Side-chain edits in a minibinder directed at a UPF0102 protein

The target is the UPF0102 protein SAMN04487830_10365 from Eubacteriales.

Target sequence: MNSRKQGNDFEKLAANFLKTQGMTILKLNFYCKMGEVDIIAKDEEYLVFVEVKYRKSSAKGSGFEAVNFNKMRKISRVADYYMFSHHYSGDTNVRFDVVVIEEGHLKHLKNAFEYIPVC

Starting minibinder sequence: LNLFMTRREVYDELISLLFQLPGDLQEEVFDRGNARARELGVTRPKDIAQVQIEVAREVIARYRRQ

All structures and binding outcomes described here come from computation, and none has been measured.

(1) The first mutant combines Asp12Asn and Phe30Ile. In the starting design, which serves as the reference until a mutant improves on it, the binder's Asp12 lies against target His105 and hydrogen-bonds to the backbone of Leu106, while its Phe30 rests on target Asp9 and Leu13. The pair is predicted to render the binder less potent at binding the target. The mutant cannot be placed reliably on the target, and both edits are dropped. Losing either the carboxylate or the aromatic ring could be responsible.

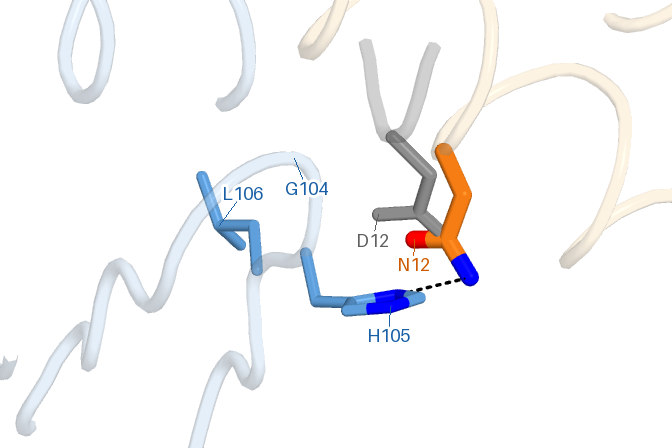
Asp12Asn beside target Gly104, His105 and Leu106, with the old side chain in gray, the new one in orange and target residues in blue. Throughout, dashed lines are the polar contacts of just the one model drawn; the text counts only contacts that most of the models share.

(2) Arg8Gln alters a residue in the binder's first helix that lies on target Phe17 and hydrogen-bonds to the backbone of Leu106. Compared with the reference, the edit produces much tighter predicted binding, and this mutant becomes the reference. Gln8 keeps the same contacts, so they do not explain the gain. A shorter, neutral amide may supply the hydrogen bond without holding a positive charge against a partly nonpolar surface.

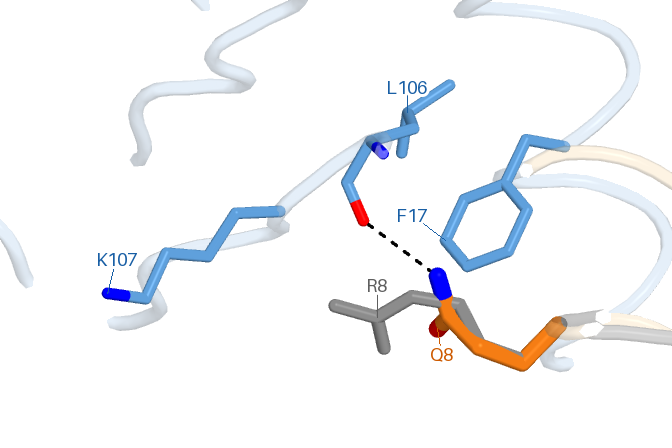
Arg8Gln with target Phe17, Leu106 and Lys107.

(3) Leu21Glu falls in the loop after the binder's first helix, where Leu21 hydrogen-bonds through its backbone to target Lys56. For this mutant, predicted binding deteriorates sharply, and the edit is discarded. No dependable binding geometry emerges. Glutamate has the same backbone groups, so the leucine side chain may matter indirectly, perhaps by supporting the loop through nonpolar packing within the binder.

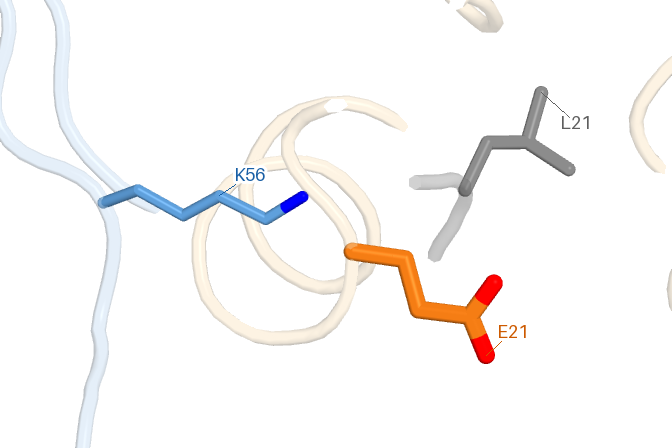
Leu21Glu near target Lys56, with the mutant superposed on the reference pose.

(4) Phe19Trp enlarges a ring near the end of the first helix, which in the reference lies among target Tyr54, Arg55, Lys56, Ile101, Glu102 and Glu103. Binding after the edit is computed to be better than that of the reference, and Trp19 is carried forward. The indole loses touch with Arg55, keeps the other neighbours, reaches Phe10 and hydrogen-bonds to the backbone of Lys56. Tryptophan probably suits this pocket because it offers both a broader nonpolar face and a ring NH donor, which phenylalanine lacks.

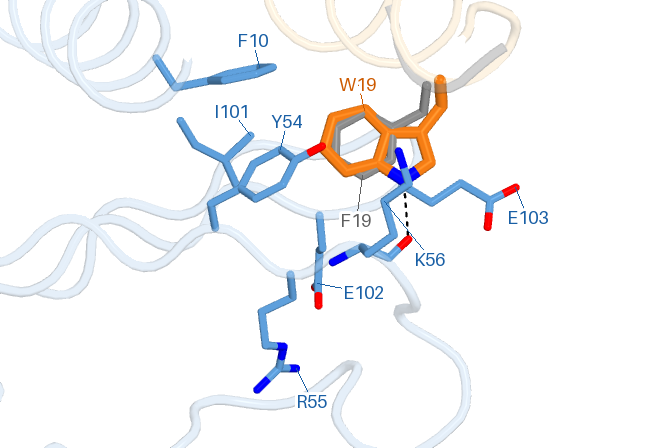
Phe19Trp among target Phe10, Tyr54, Arg55, Lys56, Ile101, Glu102 and Glu103.

(5) Asp12Glu and Asp31Ser are made together. The binder's Asp12 now hydrogen-bonds to both target His105 and the Leu106 backbone, and Asp31, in the second helix, forms a salt bridge with target Lys5 while sitting near the like-charged Asp9. The complex bearing these edits is predicted to be far looser than with the reference, so neither is kept. Its arrangement is too uncertain to assign contacts. The longer glutamate may overshoot its partners, and serine cannot form the salt bridge, but the two effects are not separable here.

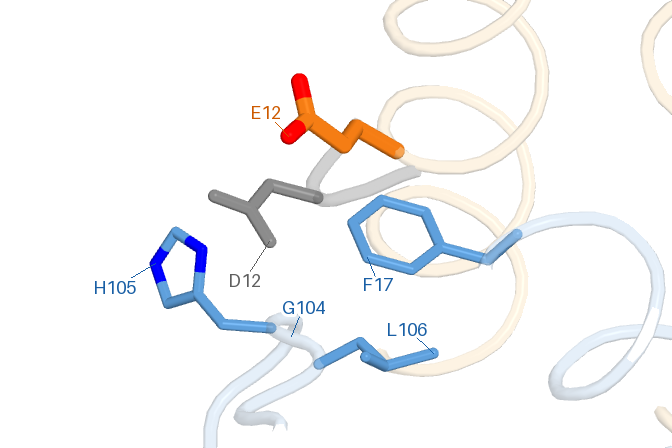
Asp12Glu with target Phe17, Gly104, His105 and Leu106.

(6) Lys46Tyr changes a residue in the binder's third helix that only grazes target Thr20. Once it is introduced, the design becomes a tighter binder in the prediction and takes over as the reference. Tyr46 makes equally marginal contact with Thr20, although elsewhere the binder's Gln26 gains a hydrogen bond to target Tyr54. Local contacts do not account for the improvement, which may reflect a small shift in how the binder sits.

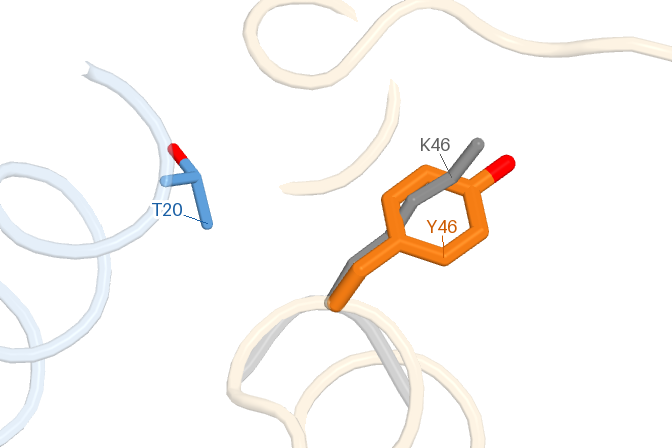
Lys46Tyr next to target Thr20.

(7) Gln26Phe replaces an amide in the second helix that hydrogen-bonds to target Gln6 and Tyr54. The edit is expected to render the binder less potent at binding the target, and Gln26 stays. The new ring settles against target Gln6, Phe10 and Lys56, and the backbones of binder Trp19 and Gly23 gain hydrogen bonds to Lys56 and Gln6, respectively. These additions apparently do not repay the loss of the amide's own bonds, suggesting that this edge of the site prefers a polar side chain.

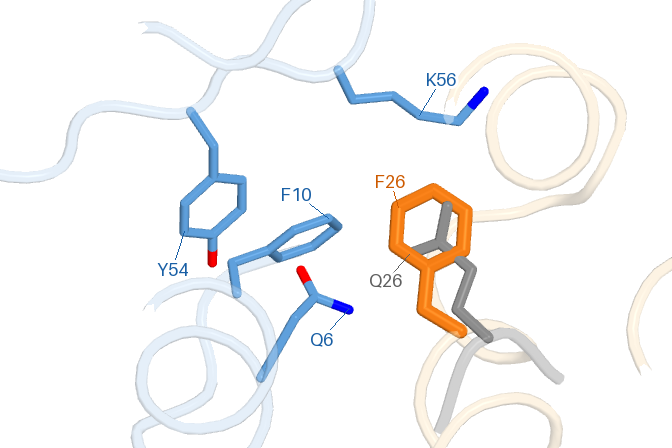
Gln26Phe with target Gln6, Phe10, Tyr54 and Lys56.

(8) Tyr11Met concerns a first-helix residue whose ring lies across target Leu13, Asn16, Phe17 and Thr20. Relative to the reference, it produces much looser modelled binding and is not retained. Met11 still meets Leu13 and Phe17 and reaches Leu106, but it leaves Asn16 and Thr20. Elsewhere, binder Ile15 gains contact with Leu13, the Pro45 backbone bonds to Asn16, and the bond from Gln26 to Tyr54 disappears. A narrow, flexible chain seems a poor substitute for a flat ring on this stretch of target helix.

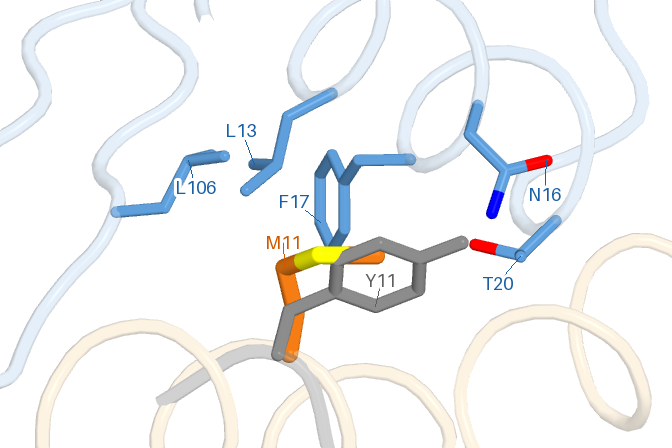
Tyr11Met with target Leu13, Asn16, Phe17, Thr20 and Leu106.

(9) Leu18Phe adds bulk where the binder's first helix touches target Phe10. For this mutant, binding is predicted to deteriorate, and the reference keeps Leu18. Phe18 contacts both Phe10 and Leu13, but binder Ile15 trades target Leu106 for Leu13, and Gln26 loses its hydrogen bond to Tyr54. The larger ring may displace its neighbours enough to cancel the value of its own extra packing.

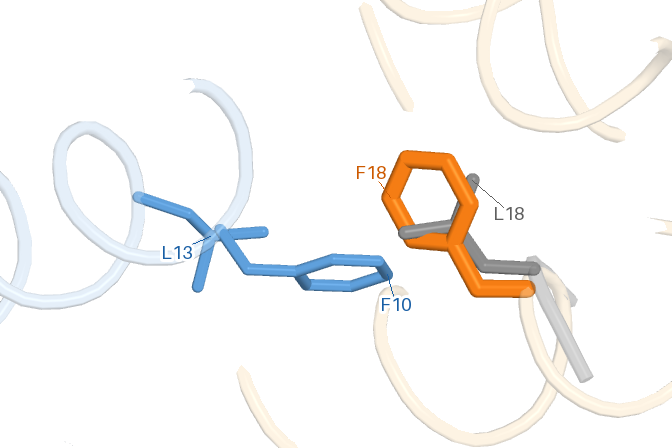
Leu18Phe against target Phe10 and Leu13.

(10) The next mutant pairs Arg7Tyr with Phe30Leu. The binder's Arg7 rests on target Thr20 and hydrogen-bonds to its backbone, while Phe30 covers target Asp9, Phe10 and Leu13. Predicted binding after these edits is far worse than that of the reference, and both are set aside. Tyr7 touches Thr20 without the hydrogen bond, and Leu30 no longer reaches Leu13. Among the accompanying shifts, binder Glu27 approaches the like-charged target Asp9, and Ile15 again exchanges Leu106 for Leu13. Thinner coverage at position 30 is a plausible cause, although the edit at position 7 may contribute.

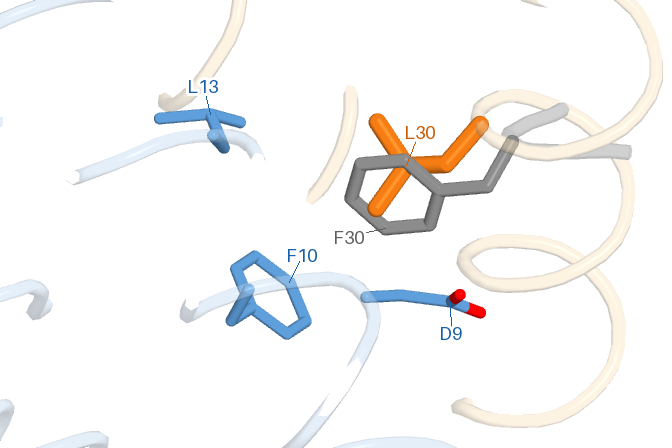
Phe30Leu with target Asp9, Phe10 and Leu13.

(11) Gln8Arg, which restores the starting residue, is combined with Phe30Leu. In the reference, Gln8 contacts target Phe17 and the Leu106 backbone, and Phe30 lies over Asp9, Phe10 and Leu13. The resulting complex is modelled as much looser than with the reference, and the pair is rejected. No trustworthy pose is obtained. Since Arg8Gln alone gave a large predicted gain, its reversal could explain much of the decline, leaving the share of Leu30 uncertain.

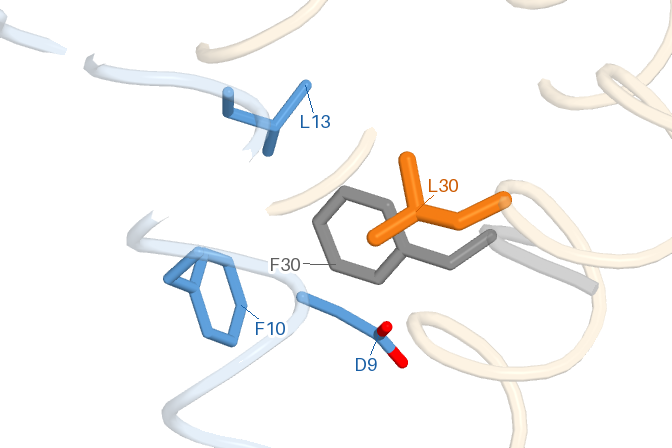
Phe30Leu beside target Asp9, Phe10 and Leu13.

(12) Pro45Trp substitutes a residue in the binder's third helix that sits against target Asn16 and Lys19. Once the edit is introduced, the design is predicted to become a far weaker binder, so Pro45 remains. The mutant's position on the target is unresolved. Tryptophan may be too large for the space, or the rigid proline may be needed to shape this part of the binder.

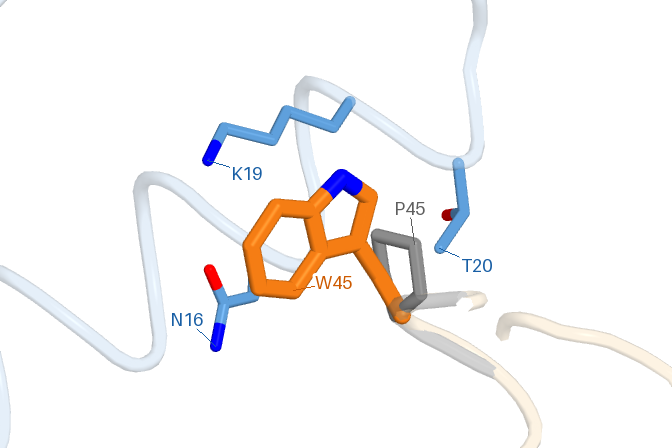
Pro45Trp with target Asn16, Lys19 and Thr20.

(13) Tyr11Val puts a small, branched side chain in place of the binder ring that spans target Leu13, Asn16, Phe17 and Thr20. By computation, it renders the binder far less potent at binding the target, and it is not adopted. The model offers no reliable contacts. Valine is probably too short to cover this patch and is also less favorable in a helix. Together with Met11, it suggests that nonpolar character alone is insufficient here.

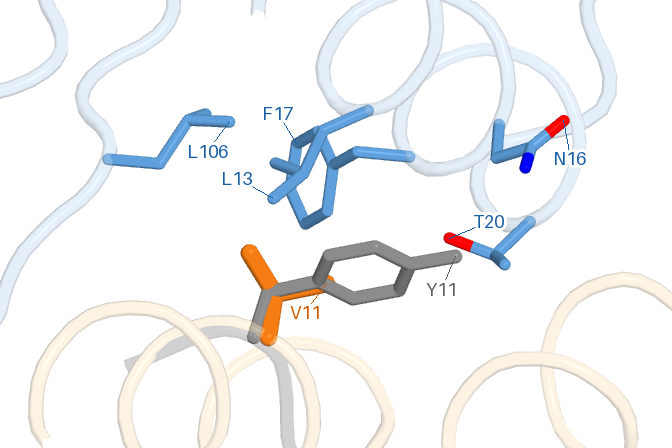
Tyr11Val with target Leu13, Asn16, Phe17, Thr20 and Leu106.

(14) Arg7Glu and Tyr11Phe alter residues one turn apart in the first helix. Arg7 contacts target Thr20 and bonds to its backbone, and Tyr11 lies over Leu13, Asn16, Phe17 and Thr20. Compared with the reference, the pair produces tighter predicted binding, and both edits are carried forward. Glu7 stays against Thr20 without the hydrogen bond, Phe11 keeps all of the tyrosine's partners, and binder Ile15 gains contact with target Leu13. The arginine's bond and the tyrosine hydroxyl thus appear dispensable, while the ring is preserved. Neither edit can be credited separately.

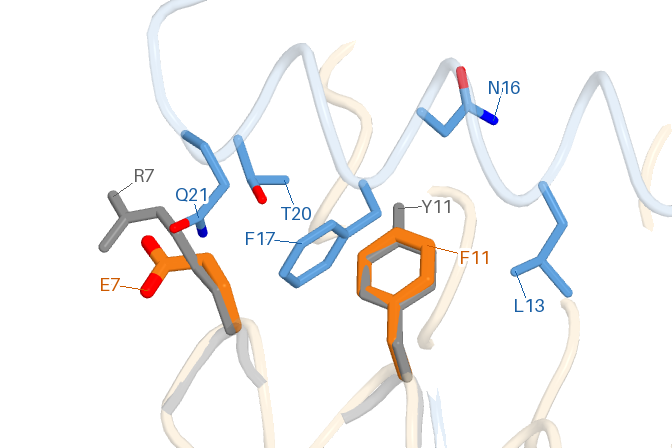
Tyr11Phe and Arg7Glu with target Leu13, Asn16, Phe17, Thr20 and Gln21.

(15) Gln8Trp and Trp19Gly act near opposite ends of the first helix. Gln8 contacts target Phe17 and bonds to the Leu106 backbone, whereas Trp19 occupies the pocket formed by Phe10, Tyr54, Lys56 and Ile101 to Glu103. For this mutant, computed binding deteriorates greatly, and the reference stands. No convincing complex is found. Glycine would empty the pocket and could destabilize the helix, while tryptophan might crowd position 8, so either edit may be at fault.

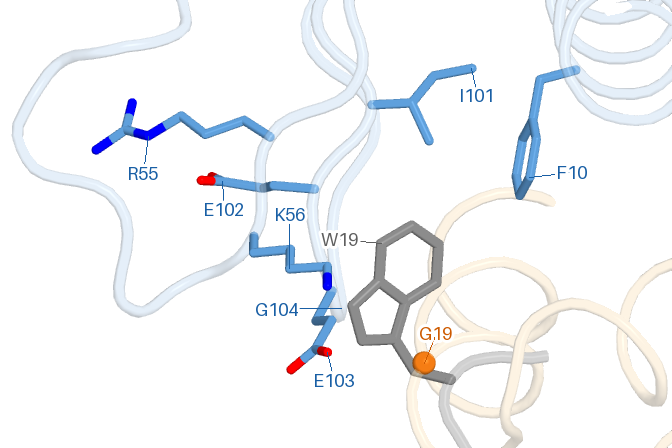
Trp19Gly among target Phe10, Arg55, Lys56 and Ile101 to Gly104.

(16) Phe11Arg is paired with Asp31Asn. The binder's Phe11 covers target Leu13, Asn16, Phe17 and Thr20, and Asp31 forms its salt bridge with Lys5, close to Asp9. Binding after these edits is expected to be much worse than that of the reference, and neither is kept. The pose is again indeterminate. Arginine would bring a charge onto a largely nonpolar patch, and asparagine would give up the salt bridge, but their separate costs are unknown.

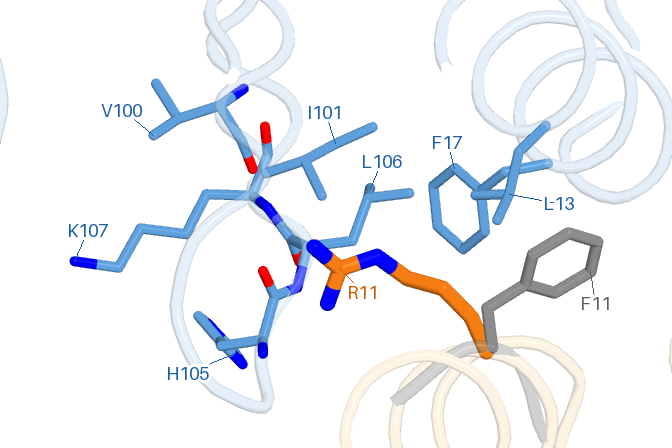
Phe11Arg with target Leu13, Phe17, Ile101, His105 and Leu106, with the mutant superposed on the reference pose.

The best design overall is mutant 14, which carries Arg7Glu, Arg8Gln, Tyr11Phe, Phe19Trp and Lys46Tyr. Its interface is modelled with confidence, and it is predicted to bind far better than the starting design.

Final sequence: LNLFMTEQEVFDELISLLWQLPGDLQEEVFDRGNARARELGVTRPYDIAQVQIEVAREVIARYRRQ

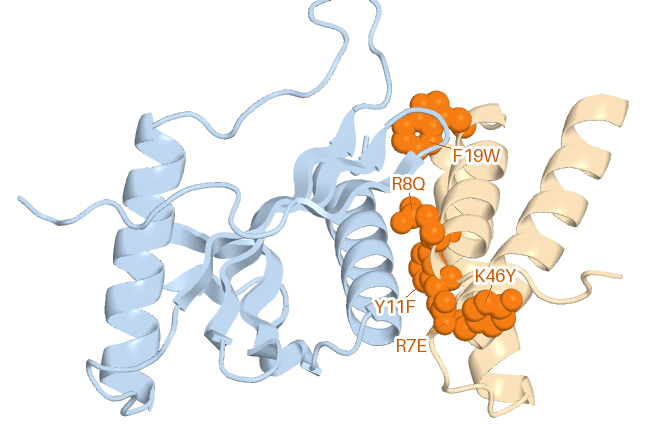
The whole final complex, with the target in pale blue, the binder in pale orange and the side chains that differ from the start as orange spheres.

The predictions favor a binder whose first helix lays nonpolar side chains along target Phe10, Leu13, Phe17 and Ile101. Binder position 11 does best with an aromatic ring, and position 19 with a tryptophan that can bond to the Lys56 backbone. Between them, Leu14, Ile15 and Leu18 provide aliphatic packing, with leucine preferred to phenylalanine at 18. Polar anchors flank this core: glutamine rather than arginine at 8, facing the Leu106 backbone, and glutamine at 26, facing target Gln6. Tyrosine is favored over lysine at 46 for unclear reasons, and glutamate is accommodated at 7. Asp12, Phe30 and Asp31 seem worth keeping, although each was changed only alongside another edit. The predictions argue against a nonaromatic residue at 11, glutamate in place of Leu21, and added aromatic bulk at 18, 26 or 45.